# Substitutions in a minibinder against enoyl-CoA hydratase

Target, enoyl-CoA hydratase: MSYTHFNVSFPASHQYVAHVEINRPDKLNAFIEGMWLEMKTIFDDLSSSPEVRAIVLTGAGDRAFTAGLDVKAASEGLLGKDSLMGPDSDMARVAVKFRRTVAEFQECVSSIERCEKPVITVLHGITFGLGIDICSAADVRICTADVRCSVKEVDIGMAADAGTLTRLPKVVGAFGWVKEVALTAREFGAEESLRVGFVNAVHPSKVDAVNAALELAALMGRKSPVAVQGTKELLNWSRDRSVADGLRYTGVWNSAAVQTRDITNALLSSLQKRTPTFEKL

Starting binder: HHYEAWSPAQRRARILELEDENLRHLAVVNMKVGAVMMIIAELNERDGEGPDDPYNQALVARGKAIIEEIKAVKRQMRPITLQIYEMQRLLAQ

Backbone model:
């Protein structure tokens, strides 16, 4: 299915890698109505695809990963809907519908985190608001030297509600730093992002950063997809639980996962001095 | 008795017993994987001797035999896992 606001490609040089690109560069890749549903569809489809083992998420153009929600376009869409802001609106009914929209929005961002495949984001240029929510839901973040990040929502009178306030403290161990950037909306750049552990690496250009992300994704794609997907599941499941519960879950998970042919194929390949290949999942 | 006739508490208790049994099998698999990994490490140290070296060929044969033992343990684990999945499905109804 072709997409309106995203490019999805499968680079021939990087087997099993999907490259998802936000594609509104003339509007700084800002999200409009339907884009978050489109994003969810993409990640849900890639999550189950046997042709995909790792995903790279980028923004088109040189200026921005994403500037966040397109407030003007979102206002016009929301204000033009009879269900939300019509002149005959029952405020209790408006509130119910608004909560559903927020939950839908959160679910769309969460599709990145629950995706069975590892997701690597490349942050370049402007990365504001929803952009931080999206990057925080990903497994790996790489940025360019010119990145400009901000948890922007307090500037527009909001607490961030798509996941940053929940996920960013779990990505970055410096909780005081998270509070500072979230309470001020101050920008933070590449050096600061690397120092606090928000990104894994900084690259001089977007081309360099995207190439590094594609190589990292390809490395993941050369591994057992059963093992890689299990590793992501176990890390995410254990994040909010005790060590004891995490270790029990790991054992139960692996008692099923160990039954894969990937383990015996990898061992046999190593005995024979061959690079293993793995069946599609 | 059929699993559908059991209470949710009975199904959960049986799942725990089956999980514990599979964890014992997993420990055996992990031990055998470790043994193969030690053989691989020795083969890597002896890479200069070449693939036709009789000692290296014996190590490969030993590794392959252990891989067949791993497959046998996995065959024991499969019916246990299927029972766990069926009871989990019934609990989700």
């Amino acid at each position: 299915m072709s997409y309106t606001h995203f490019n999805v490609s499968f680079p021939a040089s990087h087997q099993y890698v999907a490259h998802v690109e936000i594609n509104r560069p003339d509007k700084l890749n800002a999200f409009i109505e339907g884009m978050w549903l489109e994003m969810k569809t993409i990640f849900d489809d890639l999550s189950s695809s046997p042709e995909v083992r790792a995903i790279v998420l980028t923004g088109a153009g040189d200026r921005a990963f994403t500037a966040g929600l397109d407030v003007k376009a979102a206002s016009e869409g929301l204000l033009g809907k009879d269900s939300l802001m019509g002149p005959d609106s029952d405020m209790a009914r408006v509130a119910v519908k608004f909560r559903r929209t927020v939950a839908e929005f959160q679910e769309c961002v969460s599709s990145i985190e629950r995706c069975e495949k590892p997701v690597i984001t490349v942050l370049h240029g402007i990365t504001f608001g929803l952009g931080i929510d999206i990057c925080s839901a990903a497994d790996v973040r790489i940025c360019t030297a010119d990145v400009r990040c901000s948890v922007k929502e307090v500037d527009i009178g909001m607490a961030a509600d798509a996941g940053t306030l929940t996920r960013l403290p779990k990505v970055v161990g410096a909780f005081g730093w998270v509070k500072e950037v979230a309470l001020t909306a101050r920008e933070f750049g590449a050096e600061e992002s690397l120092r606090v552990g928000f990104v894994n690496a900084v690259h001089p250009s977007k081309v360099d950063a995207v190439n590094a992300a594609l190589e990292l994704a390809a490395l993941m794609g050369r591994k057992s997809p059963v093992a890689v997907q299990g590793t992501k599941e176990l890390l995410n499941w254990s994040r909010d639980r005790s060590v004891a519960d995490g270790l029990r879950y790991t054992g139960v998970w692996n008692s099923a996962a160990v039954q894969t042919r990937d383990i015996t194929n990898a061992l046999l390949s190593s005995l024979q001095k061959r690079t293993p290949t793995f069946e599609k999942l | 008795h059929h699993y559908e006739a059991w209470s949710p508490a009975q199904r959960r208790a049986r799942i725990l017993e089956l999980e514990d049994e599979n964890l014992r099998h997993l420990a055996v698999v992990n031990m055998k994987v470790g043994a193969v990994m030690m053989i691989i490490a020795e083969l890597n140290e002896r890479d200069g001797e070449g693939p036709d070296d009789p000692y290296n060929q014996a190590l490969v044969a030993r590794g392959k035999a252990i891989i067949e033992e791993i497959k046998a343990v996995k065959r024991q684990m499969r019916p246990i896992t299927l029972q766990i999945y069926e009871m989990q499905r019934l609990l989700a109804q």

All structures and binding changes here are computational predictions rather than experimental observations.

## Step 1

Is it worth changing the binder's Gly63 to Ser and Lys74 to Arg?

Result: Not for binding; little change is expected. Ser63 sits more snugly against target Leu271, while Arg74 copies lysine's contact with target Gln259 and its hydrogen bond to the Thr260 backbone. Binder Val36, Leu43 and Lys64 lose contacts, perhaps offsetting any gain. The starting design remains the incumbent, the best so far.

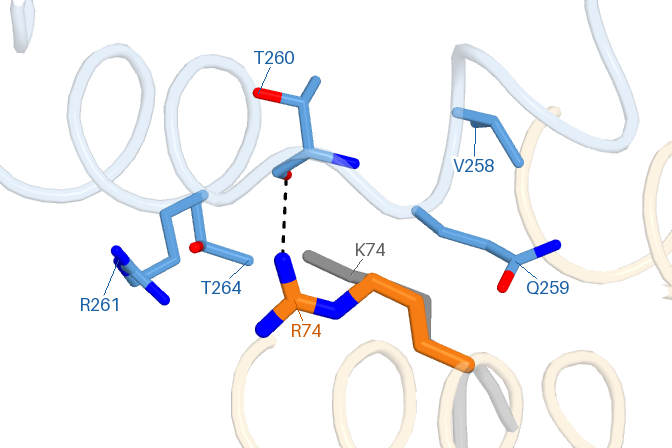
Lys74 to Arg, with the old side chain gray, the new one orange, and target residues including Gln259 and Thr260 blue. The close-ups each come from a single predicted structure, whose polar contacts are dashed; the description keeps to bonds found in a majority of the models.

## Step 2

With Leu16 to Gln and Thr81 to Asp, does the binder bind less well than the incumbent?

Result: Yes, far less well, by prediction. In the incumbent, Leu16 grazes target Arg248 and Thr81 hydrogen-bonds to target Gln259. The variant cannot be placed reliably on the target, so there are no new contacts to explain the loss.

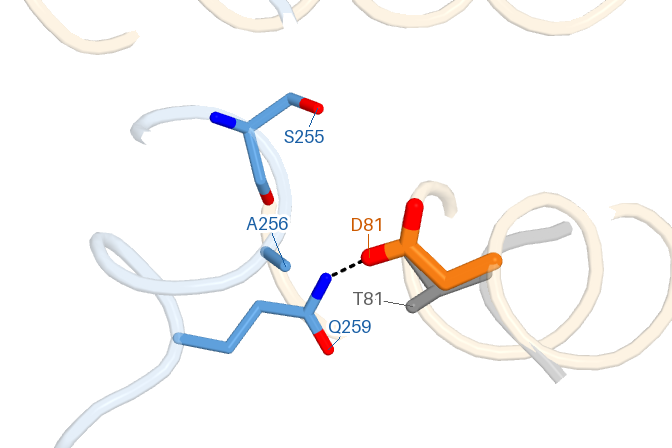
Thr81 to Asp, with target Ser255, Ala256 and Gln259.

## Step 3

Good or bad for binding: Asp20 to Gln with Leu26 to Gln?

Result: Bad, in the model. Binder Asp20 and Glu19 both lose their salt bridges to target Arg248. Gln26 keeps leucine's contacts with target Asn254 and Val258 and hydrogen-bonds to the Ser255 backbone, but leaves Gly251. Lost charge pairing and poorer nonpolar packing may both contribute.

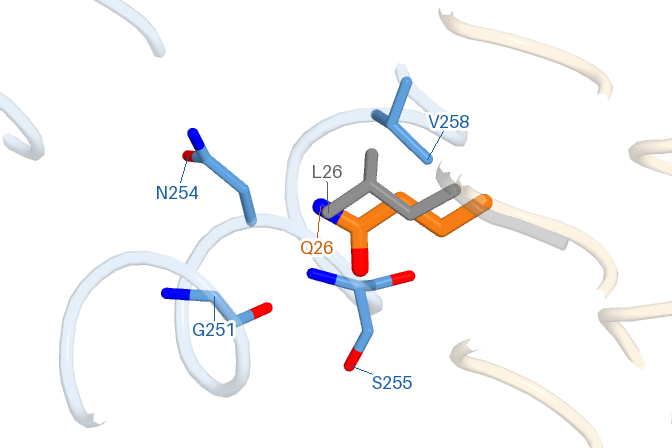
Leu26 to Gln, with target Gly251, Asn254, Ser255 and Val258.

## Step 4

Is Leu23 to Ile with Val29 to Phe favourable or unfavourable for binding?

Result: Favourable, as computed. Ile23 rests against target Gly251 as leucine does. Val29 only skims target Val258, whereas the larger Phe29 lies against both Val258 and Ile263. Covering this hydrophobic patch is the likelier source of the gain, though neither substitution is tested alone. Both carry forward into the new incumbent.

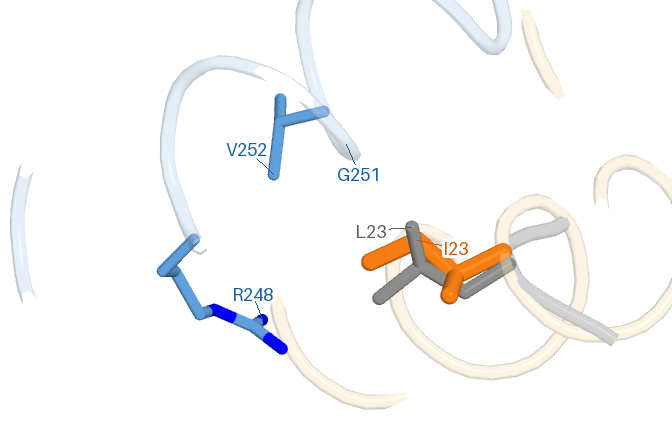
Leu23 to Ile, with target Arg248, Gly251 and Val252.

## Step 5

Does Phe29 to Ile with Met77 to Tyr make a better binder than the incumbent?

Result: No, it is predicted to be a far poorer one. Ile29 loses target Ile263 and hardly reaches Val258. Tyr77 stays against target Gln259 but exchanges methionine's packing against Ser255 for a hydrogen bond to its backbone. Binder Asp20, Asn22 and Ile23 also lose contacts, suggesting that the first helix sits less well.

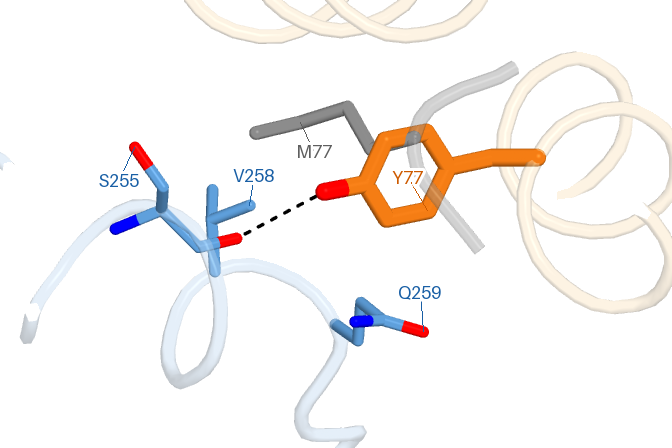
Met77 to Tyr, with target Ser255, Val258 and Gln259.

## Step 6

Is there any binding benefit from Ile23 to Asp with Leu43 to Trp?

Result: None; the pair is a predicted liability. Asp23 gives up isoleucine's contact with target Gly251, which has no side chain to pair with a charge. Trp43 engages target Leu271 and Lys273 more fully than leucine and hydrogen-bonds to the Leu271 backbone. Binder Ile40 gains target Leu267, but binder Leu26 and Val36 lose packing. The losses apparently outweigh the additions.

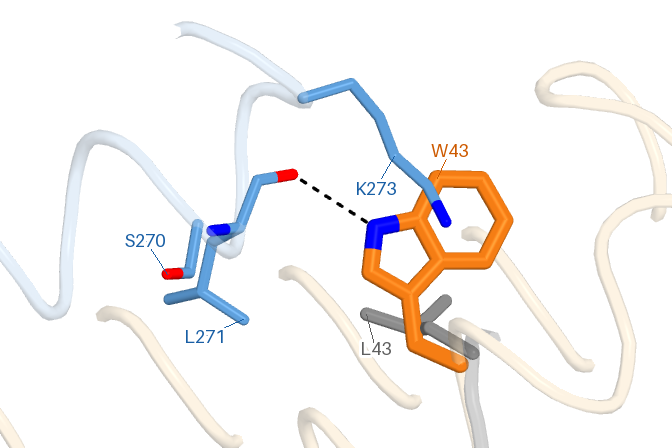
Leu43 to Trp, with target Ser270, Leu271 and Lys273.

## Step 7

Would Glu19 to His with Asn44 to Asp be worthwhile?

Result: Probably not; binding is predicted to fall. His19 still touches target Val252 but lacks glutamate's salt bridge to Arg248. Asp44 turns a hydrogen bond with target Lys273 into a salt bridge. One reading is that charge pairing matters more at Arg248 than an additional acid does at Lys273, which binder Asp47 already serves.

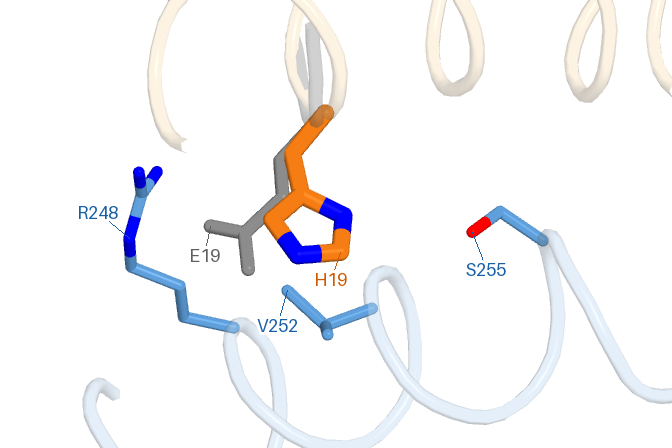
Glu19 to His, with target Arg248, Val252 and Ser255.

## Step 8

Does the variant with Glu19 to Phe and Phe29 to Tyr bind less well than the incumbent?

Result: Yes, its modelled binding is much weaker. Phe19 keeps target Val252, but the salt bridges from binder positions 19 and 20 to target Arg248 disappear, as do contacts from binder Asn22 and Ile23. Tyr29 preserves the ring's packing and adds a hydrogen bond to the target's Val258 backbone. The contacts point toward position 19, although a cost from the new hydroxyl cannot be excluded.

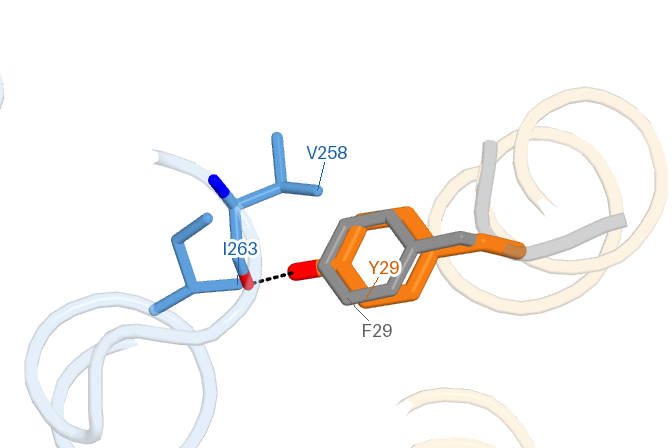
Phe29 to Tyr, with target Val258 and Ile263.

## Step 9

Is Leu43 to Glu with Lys74 to Leu good or bad for binding?

Result: Neither, according to the prediction. Glu43 lies against target Lys273, which Leu43 only brushes. Leu74 gives up lysine's hydrogen bonds to target Thr260 and Thr264, keeps Gln259 and adds Val258. Nonpolar packing may be standing in for the polar contacts.

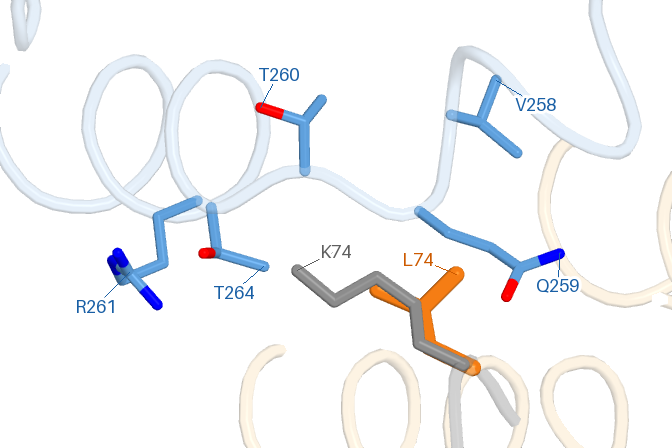
Lys74 to Leu, with target Val258, Gln259, Thr260 and Thr264.

## Step 10

Favourable or unfavourable: Glu19 to Ala with Ile70 to Val?

Result: Unfavourable for predicted binding. Alanine is short and uncharged, and loses both the salt bridge to target Arg248 and the contact with Val252. Ile70 grazes target Thr264 and Leu267, and Val70 only Thr264. Since position 70 is so lightly engaged, the missing glutamate seems the likelier cause.

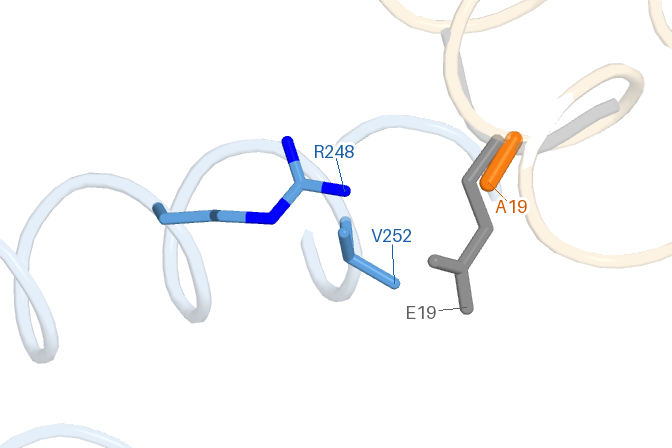
Glu19 to Ala, with target Arg248 and Val252.

## Step 11

Is the version with Asn22 to Leu and Met77 to Tyr a better binder than the incumbent?

Result: No, it is computed to be much poorer. Leu22 keeps asparagine's contact with target Ser255, while Tyr77 leaves target Ser255 and Gln259 for Val258. Binder Leu26 and Val33 lose packing, despite gains elsewhere. Tyr77 also features in the large loss of step 5, suggesting that a rigid ring fits poorly where flexible methionine sits.

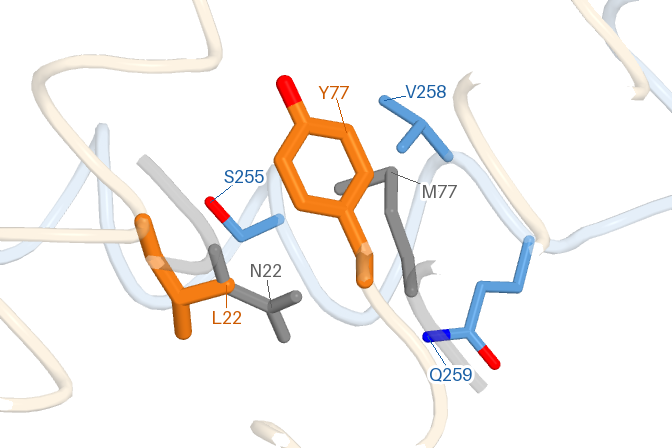
Met77 to Tyr and Asn22 to Leu, with target Ser255, Val258 and Gln259.

## Step 12

Does binding gain anything from Glu19 to Ala with Met77 to His?

Result: Nothing; a large loss is predicted. Ala19 again lets go of target Arg248 and Val252, while His77 loses target Ser255 and scarcely reaches Gln259. Binder Asp20, Asn22 and Ile23 lose contacts too. The drop exceeds that of step 10, which shares Ala19, so replacing Met77 probably adds its own cost.

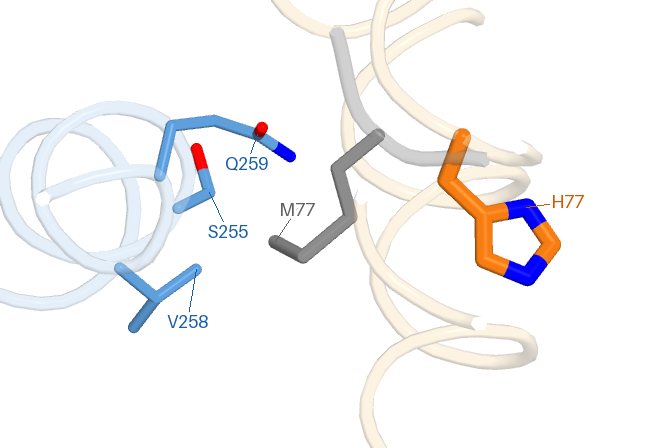
Met77 to His, with target Ser255, Val258 and Gln259.

## Step 13

Are Leu16 to Phe and Arg78 to Tyr worth making?

Result: Not for binding, which is expected to stay about the same. Phe16 leans on target Arg248 more than leucine does, while Tyr78, like arginine, only skims target Gln259. Extra aromatic contact at Arg248 appears to add little.

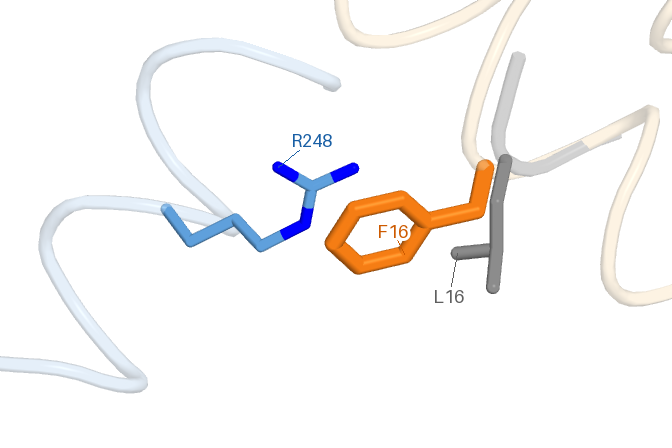
Leu16 to Phe, with target Arg248.

## Step 14

Do Lys71 to Glu and Lys74 to Gln leave the design binding less well than the incumbent?

Result: No, it is predicted to bind better. Glu71 settles against target Thr264, which Lys71 hardly reaches. Gln74 loses lysine's hydrogen bond to Thr264, keeps the target Gln259 contact and Thr260 backbone bond, and adds a bond to the Val258 backbone. Binder Met77 also gains target Val258.

An amide can both donate and accept hydrogen bonds, which may suit this exposed backbone, but the credit cannot be divided between the substitutions. Both carry forward into the new incumbent.

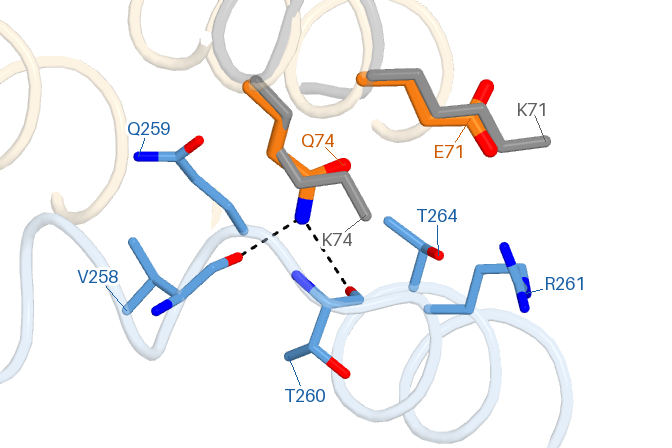
Lys74 to Gln and Lys71 to Glu, with target Val258, Gln259, Thr260 and Thr264.

## Step 15

Good or bad for binding: Val33 to Ala with Met37 to Gln?

Result: Neither good nor bad, as modelled. Ala33 loses valine's contact with target Leu267, and Gln37, like methionine, only grazes that residue. Binder Val36 and Ile67 still cover Leu267, which may make the loss affordable.

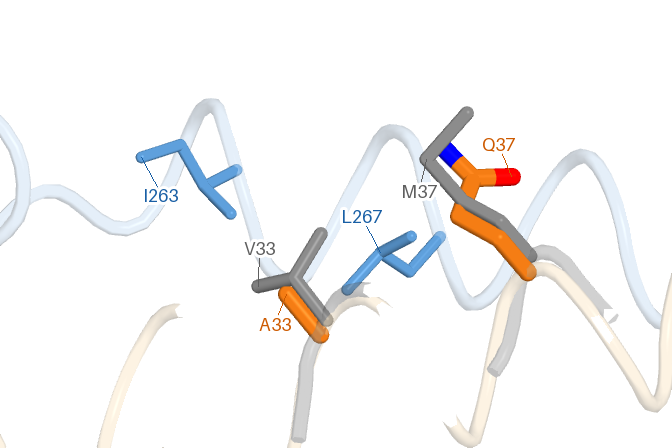
Val33 to Ala and Met37 to Gln, with target Ile263 and Leu267.

## Step 16

Is Val33 to Trp with Val60 to Arg favourable or unfavourable?

Result: Unfavourable; weaker binding is predicted. Trp33 still meets target Leu267, and Arg60, like valine, only brushes target Leu271. Elsewhere, binder Val36, Lys64 and Arg78 lose their respective contacts with target Leu271, Leu268 and Gln259. The bulky tryptophan may push the surfaces apart, though the arginine could contribute.

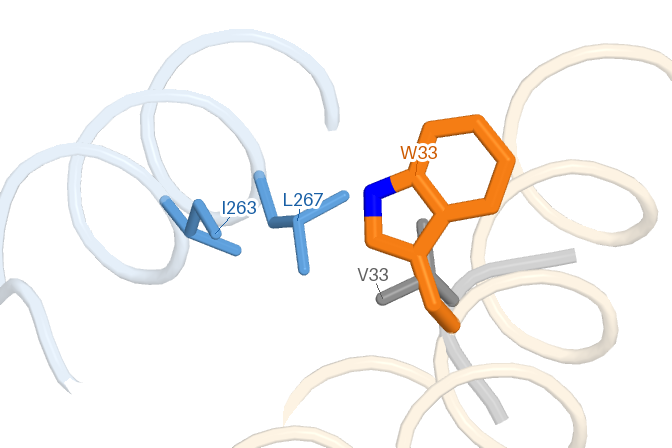
Val33 to Trp, with target Ile263 and Leu267.

## Step 17

Does Leu26 to His with Asp47 to Trp give a better binder than the incumbent?

Result: No, a poorer one is expected. His26 keeps target Asn254 and Val258 but loses Gly251 and Ser255, and binder Ile23 also leaves Gly251. Trp47 touches target Lys273 but cannot replace aspartate's salt bridge. Either a poorer fit or the missing charge could account for the decline.

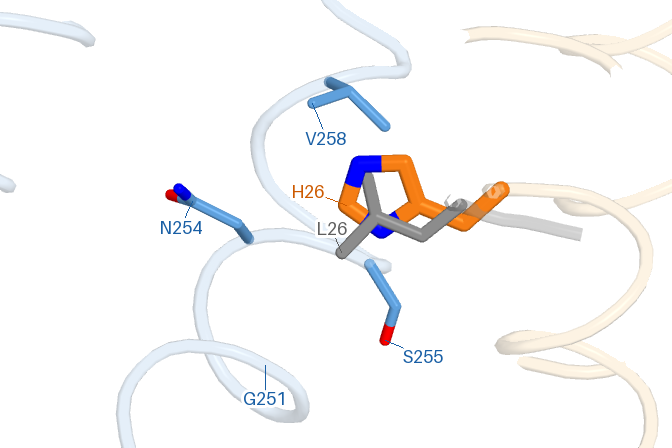
Leu26 to His, with target Gly251, Asn254, Ser255 and Val258.

## The final design

The best design is the incumbent from step 14, carrying Leu23 to Ile, Val29 to Phe, Lys71 to Glu and Lys74 to Gln. It is predicted to bind far better than the start, and its interface is modelled with confidence.

Final binder: HHYEAWSPAQRRARILELEDENIRHLAVFNMKVGAVMMIIAELNERDGEGPDDPYNQALVARGKAIIEEIEAVQRQMRPITLQIYEMQRLLAQ

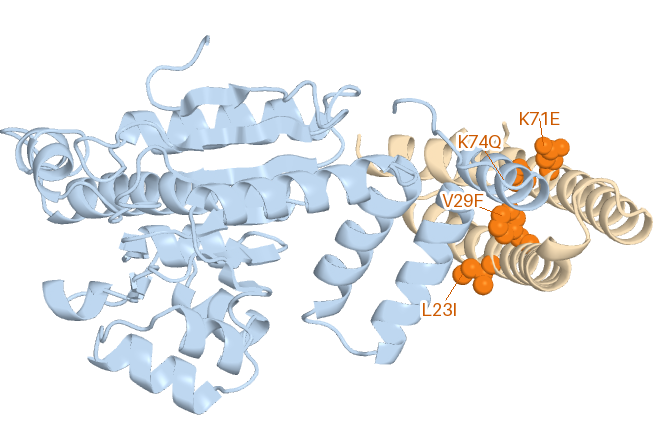
The whole final complex, with the target pale blue, the binder pale orange and the side chains that differ from the start as orange spheres.

## What this target wants from a binder

Because the substitutions come in pairs, preferences at single positions are inferences.

On the binder's first helix, the predictions favour acids at positions 19 and 20, facing target Arg248; every variant lacking either fares worse. They favour aliphatic Ile23 and Leu26 against the target helix around Gly251, and aromatic Phe29 over target Val258 and Ile263. Farther along, binder Val36 and Ile40, joined by Ile67 from the second helix, cover the target's Leu267, Leu268 and Leu271 patch, while binder Asn44 and Asp47 pair with target Lys273.

On the second helix, the predictions favour flexible Met77, and Glu71 together with Gln74, whose amide bonds to the target backbone at Val258 and Thr260. Binder Thr81 supplies a neutral hydrogen-bonding partner for target Gln259.

They argue against rings at binder position 77, polar replacements at 23 or 26, and shrinking Phe29, and they suggest caution with tryptophan at 33 or aspartate at 81. A new hydrogen bond or salt bridge is no assurance of better predicted binding when existing contacts are lost along the way.